Q: The target is the catalytic domain of a dual specificity phosphatase from Acidobacteriaceae: MIQVYPNLFVGSQDDYEMGRNEFGSWLVIQACKEPYHRQALGYTGRAVSKDHPEYLIAKRDNRLILNLVDAADPAYIPDEIMDTAISEIHAALARGQQVFVHCNQGHSRSPAIAMLYMGTHTDVLPLSFEDARVTFSGIYPPFAPAGGTSGFLRRRWLLLR

The starting design is an 86-residue minibinder: MKSPSEIEFELLMQIAAPLFKRKLFLIRLIKKASSGGSSESSRKLIPPLEAAAEIAVSMLRAVRKRMNKLDNEDDDDDDDDYDYDQ

Backbone model:
Amino acid sequence: MIQVYPNLFVGSQDDYEMGRNEFGSWLVIQACKEPYHRQALGYTGRAVSKDHPEYLIAKRDNRLILNLVDAADPAYIPDEIMDTAISEIHAALARGQQVFVHCNQGHSRSPAIAMLYMGTHTDVLPLSFEDARVTFSGIYPPFAPAGGTSGFLRRRWLLLR
Amino acid sequence: MKSPSEIEFELLMQIAAPLFKRKLFLIRLIKKASSGGSSESSRKLIPPLEAAAEIAVSMLRAVRKRMNKLDNEDDDDDDDDYDYDQ
């Protein structure tokens, strides 16, 4: 896992499972439907009903668990998931808590959330999306966003002041 | 009543979980064998452990790539309504 901002770390499912006993006091954001969201809700099929109250987001102890797949199309990334994630990061960092955001491979979903946080709640990234992507890739070399996460970030950068 | 894509996803999920556990197990063994206190016989196991780990990584990547494609297509199936733009 790699530190991208004070008290903010990004990585993979491997990073989480290898260090699992060390995250007890942290906020952990699990930006992957498989396996953690499925396990939290206890369903066995491919997907849970859209009517389930935790369909998008489940909270379990120190884990914020997101129903997020690595989508090819940004239209399939819910704003509620991304906005909740960066709001929880902001609140946790404000209280001096360490935050770990991970997905399965650590290439797309989890670094995209961290980049969105840094663009939305800090001034450390450029206002140009292309420059911000280059700057963030320098901070987090494994960054390789899929079309959905890349397109979502580009749209959100247009909304920055 | 499950669609072919739902059946495939569930089978892939059943494959992915044990592959991930095997990958983590192999990584832990490699770390243990690489430690400063490890024996020479333990260190001789590193190359075959790395080869096995690379196979698990490759298989898991392929399985997860297919699962992700299916999850993207299922959203498209919900949007494939014949009358939503007509």

How does it sit?

A: These structures and outcomes are computer predictions, with no binding measurements behind them. On the binder's first helix, E6, F9, E10 and M13 meet target E34, R38, G45 and R46, while the stretch from F20 to K31 covers target Q13, D14, E17 and M18. On the second helix, R64 hydrogen-bonds to target Q13, and N68, D71 and N72 follow the target loop from V69 to A72.

Q: In the opening round, do N68D and D71V undermine what the binder already does well?

A: Yes, predicted binding falls sharply, and both are dropped. Binder N68 hydrogen-bonds to the backbone of target D70, and binder D71 forms salt bridges with target K33 and R46. The variant has no reliable placement. Aspartate may repel target D70, and valine cannot pair with positive charges.

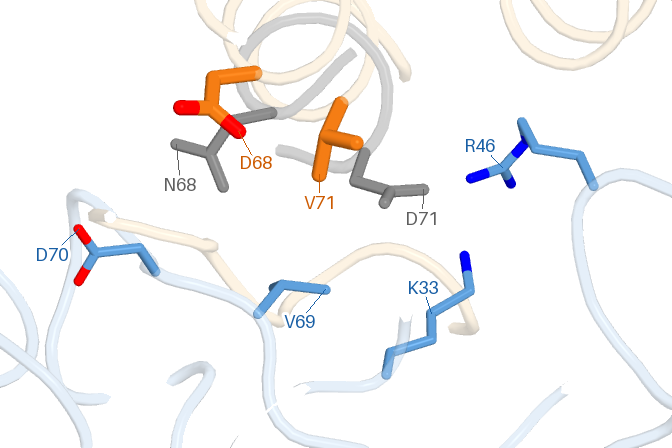
D71V and N68D on the earlier pose near target K33, R46, V69 and D70, with old side chains gray, new ones orange and target residues blue. In every panel, a dashed line is a polar contact in that particular model; the text counts only contacts that most of the models share.

Q: What verdict would you give A56L with D71V?

A: Strongly unfavourable; expected binding plunges, with no dependable pose. Binder A56 makes no lasting target contact, so suspicion falls on losing D71's charge, though leucine could also disturb the second helix.

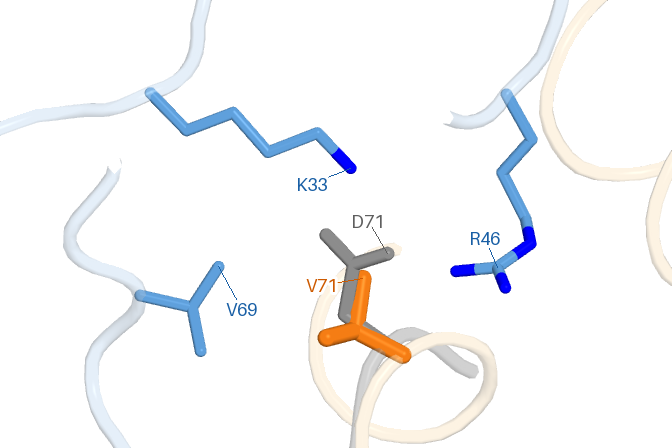
D71V overlaid on the earlier pose, near target K33, R46 and V69.

Q: Do E6W and M13Y compromise recognition of the target?

A: Yes, severely in the prediction. Binder E6 rests against target R46, and binder M13 against target R38. With rings at both first-helix positions, no convincing complex forms, perhaps because they are too bulky.

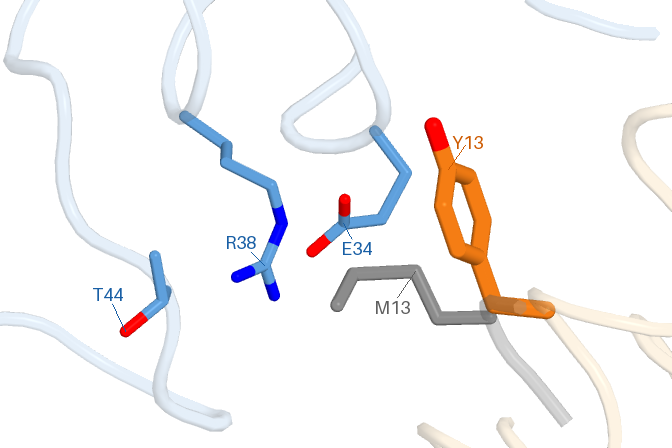
M13Y overlaid on the earlier pose, near target E34, R38 and T44.

Q: With K23Y and D79F, does the binder become less sticky?

A: Yes, it is predicted to be less sticky. Binder K23's salt bridge with target D14 becomes simple packing, while second-helix position 79 stays out of steady contact. Binder S5 gains a hydrogen bond to target R46, but the lost charge pair plausibly matters more. The starting design stays.

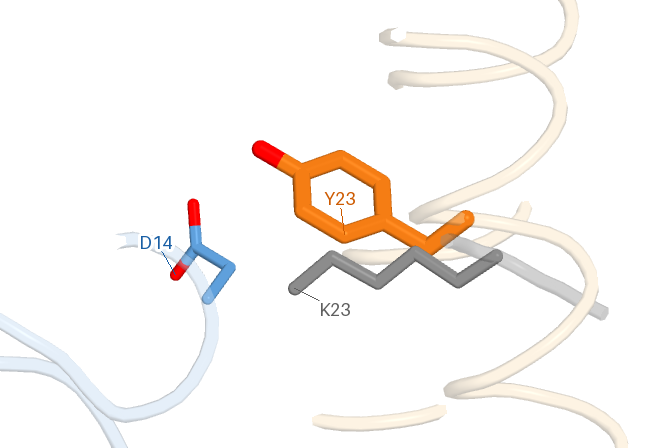
K23Y beside target D14.

Q: Do E10N, F20Y and D75R undermine the starting design's strengths?

A: No, the prediction has them building on those strengths, and all three are carried forward. Binder Y20 keeps phenylalanine's packing on target Q13 and E17 and adds hydrogen bonds to target D14, as its hydroxyl allows. Binder D75 has no steady partner, but the longer R75 hydrogen-bonds to target N67 and lies against target V69 and Y76. Binder N10 only grazes the loop where E10 meets target G45, and binder D71 loses its bridge to target R46. This round cannot divide the credit.

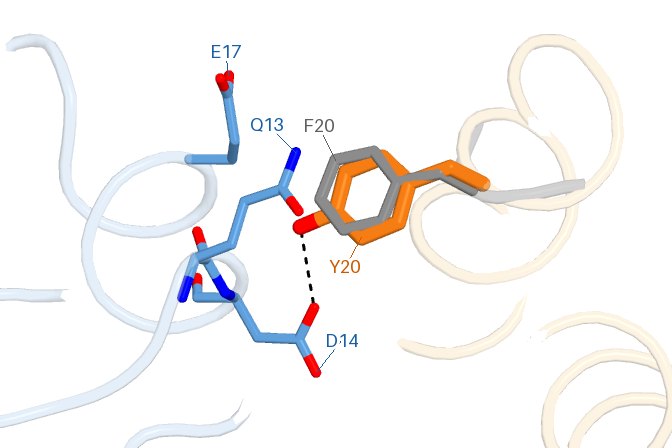
F20Y with target Q13, D14 and E17.

Q: What is your verdict on reversing one edit, with R75D?

A: Unfavourable; computed binding drops below the best design so far. Aspartate loses arginine's contacts with target N67, V69 and Y76, and neighbouring binder D76 lets go of target Y76. This isolates R75 as a contributor, probably through its reach, and it stays.

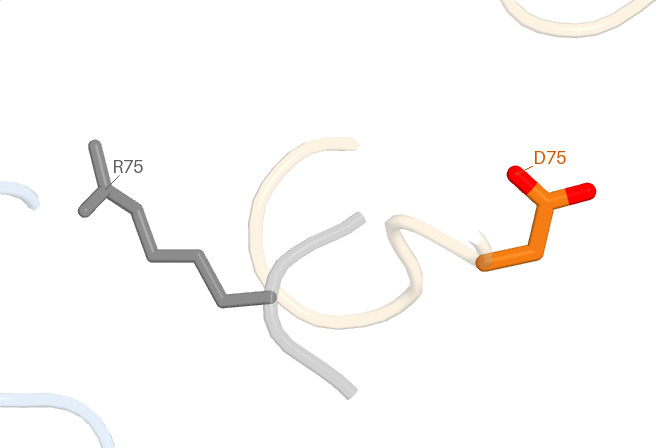
R75D, with the old binder overlaid on the new pose and no target residue near enough to draw.

Q: Does R64M compromise recognition?

A: Yes, modelled recognition suffers. Binder R64 hydrogen-bonds to target Q13, which methionine's side chain is poorly equipped to do; it merely brushes target N104. A salt bridge between binder D74 and target R46 also disappears. R64 is kept.

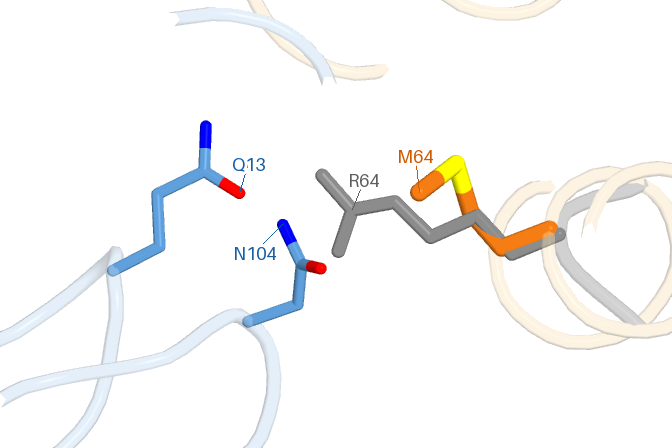
R64M near target Q13 and N104.

Q: Do F9V, K31R and N72E make the binder less sticky?

A: Yes, expected binding weakens, and none is kept. Shrinking binder F9 preserves contact with target R46 but gives up target E34. Binder E72 touches target A71 and Y76 but lacks asparagine's hydrogen bonds to the backbone of target D70 and A72. Binder R31 sits more firmly on target M18 than lysine does, which apparently cannot offset the losses.

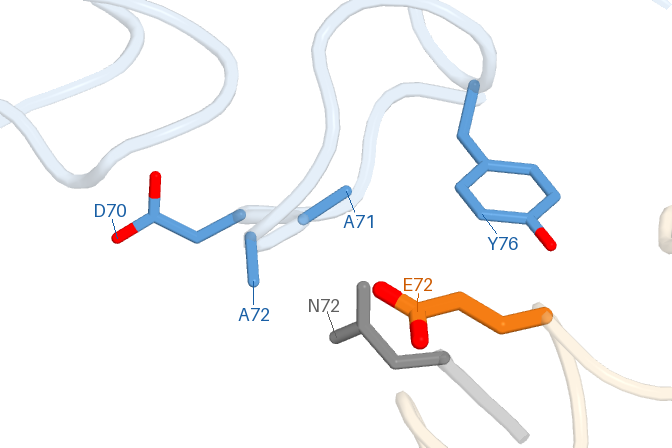
N72E with target D70, A71, A72 and Y76.

Q: Does D74N undermine the best design so far?

A: No, it keeps pace in the prediction, though it is not adopted. This second-helix residue still lies against target R46, with a hydrogen bond replacing the salt bridge. A neutral polar group seems sufficient here.

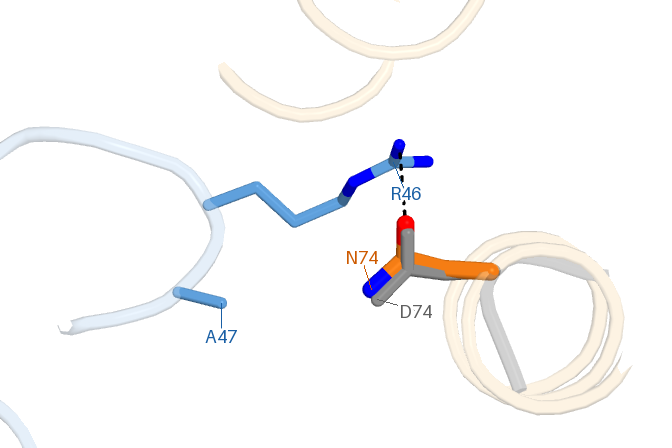
D74N near target R46 and A47.

Q: What verdict would you give E6D?

A: Favourable; predicted binding rises, and the edit is carried forward. In the best design so far, binder E6 only skims target G45 and R46. Aspartate settles against that arginine and forms a salt bridge, suggesting the shorter side chain places the same charge better.

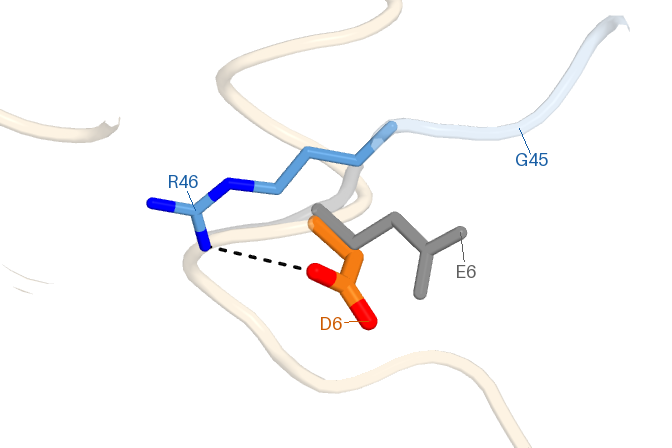
E6D near target G45 and R46.

Q: Do F9W and M13D compromise recognition?

A: Yes, computed recognition declines, so both are dropped. Binder W9 touches target E34 and R46, as phenylalanine does. Binder D13 turns methionine's packing on target R38 into a salt bridge, but also approaches the negative target E34. The pose shifts, and binder S5 and D6 lose contacts with target R46. Repulsion or extra bulk could be responsible.

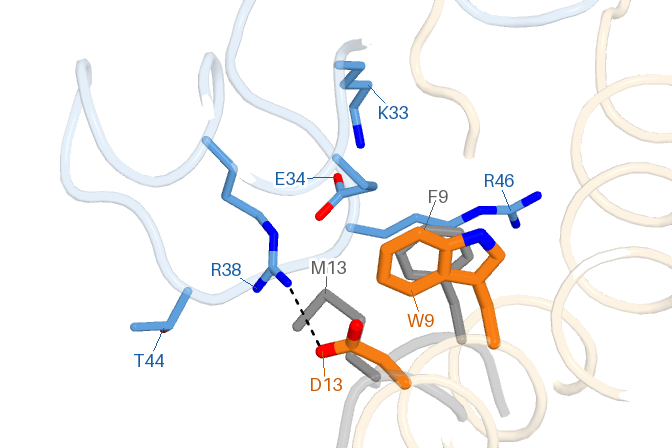
F9W and M13D among target K33, E34, R38, T44 and R46.

Q: With P48R, does the binder become less sticky?

A: No, it is predicted to be about equally sticky. Neither residue at this second-helix position keeps in touch with the target, which may explain the indifference. Proline stays.

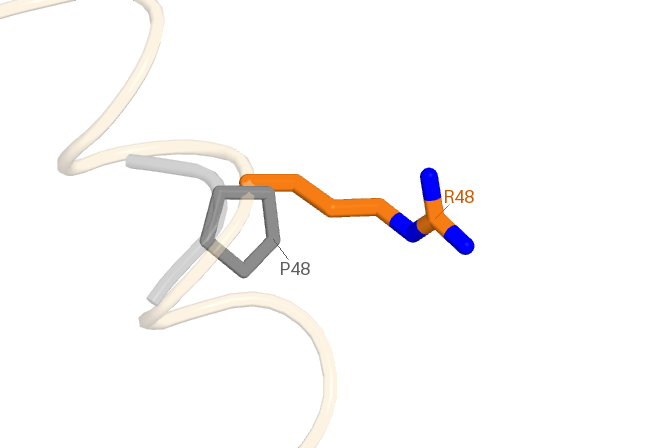
P48R, with no target residue near enough to draw.

Q: Do L24I and N68Y undermine the best design so far?

A: Yes, modelled binding falls steeply, and neither is kept. Binder L24 lies on target E17 and M18, whereas isoleucine meets target D14 and E17, leaving the methionine. Binder Y68 still touches target D70 but loses asparagine's hydrogen bond to its backbone. The pose moves, separating binder F9 from target E34 and breaking binder D71's bridge to target K33. Either change of shape might cause this.

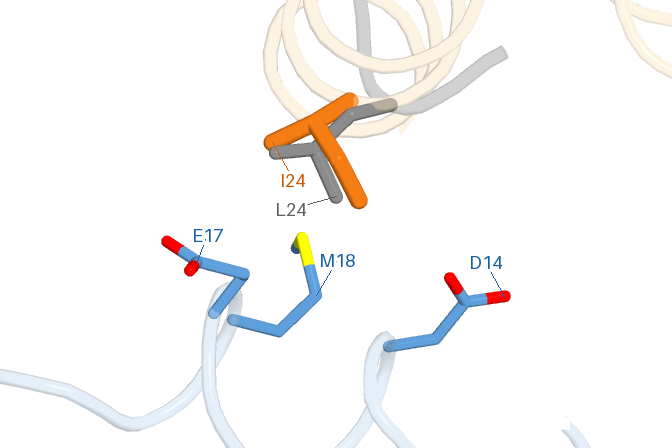
L24I with target D14, E17 and M18.

Q: What is your verdict on S5I with L70I?

A: Favourable; expected binding goes up, and both are carried forward. Binder position 70 trades a backbone hydrogen bond to target R46 for packing against it. Binder I5 loses serine's hydrogen bond and only grazes that arginine. Isoleucine at 70 may suit arginine's hydrocarbon stem, but binder D6 and D74 lose packing there, so the contacts do not clearly explain the gain.

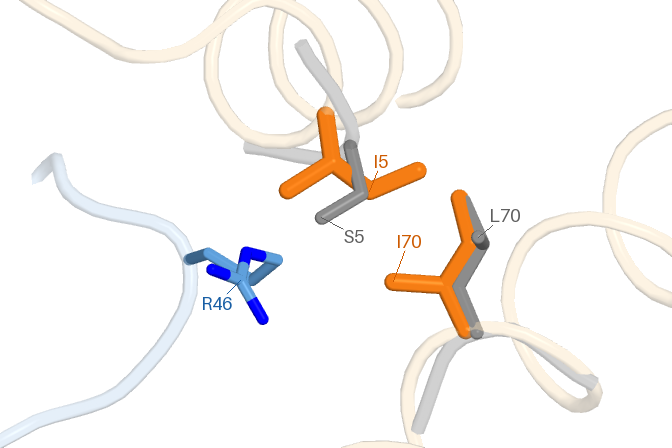
L70I and S5I around target R46.

Q: Do D6S and F9D compromise recognition?

A: Yes, predicted recognition is far poorer, and both are rejected. Binder D6's salt bridge with target R46 vanishes, as does binder F9's packing on target E34 and R46. Neither replacement finds a steady partner, so the first helix probably loses an anchor.

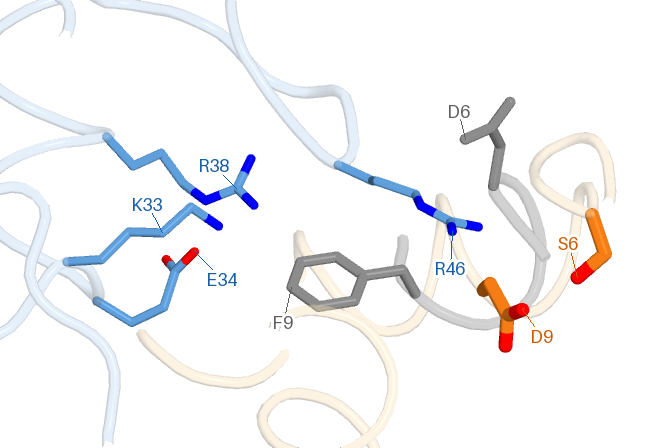
F9D and D6S near target K33, E34, R38 and R46.

Q: Which design comes out best overall?

A: The one carrying S5I, E6D, E10N, F20Y, L70I and D75R, with a confidently modelled interface and far better predicted binding than the start: MKSPIDIEFNLLMQIAAPLYKRKLFLIRLIKKASSGGSSESSRKLIPPLEAAAEIAVSMLRAVRKRMNKIDNEDRDDDDDDYDYDQ

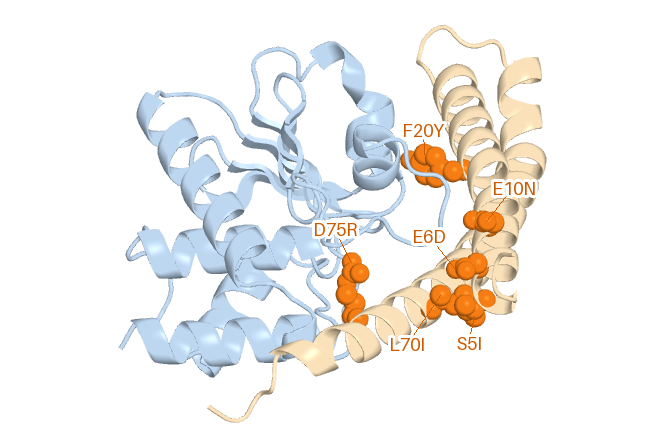
The final complex, with the target pale blue, the binder pale orange and side chains that differ from the start as orange spheres.

Q: What does this target want from a binder?

A: Around target R46, the predictions favor a short acid at binder position 6, phenylalanine at 9, isoleucine at 70 and aspartate or asparagine at 74. For the target helix from Q13 to M18, they favor tyrosine at binder position 20, a positive charge at 23, leucine at 24 and a hydrogen-bonding arginine at 64. Along the target loop, they favor asparagines at binder positions 68 and 72 to meet the backbone, an acid at 71 for target K33, and a long arginine at 75.

They disfavor large rings at binder positions 6, 13 and 68, shrinking F9, removing D71's charge, and adding acids beside target E34 or D70. Those cautions all come from combined edits; the firmest single-edit evidence supports binder D6, R64 and R75.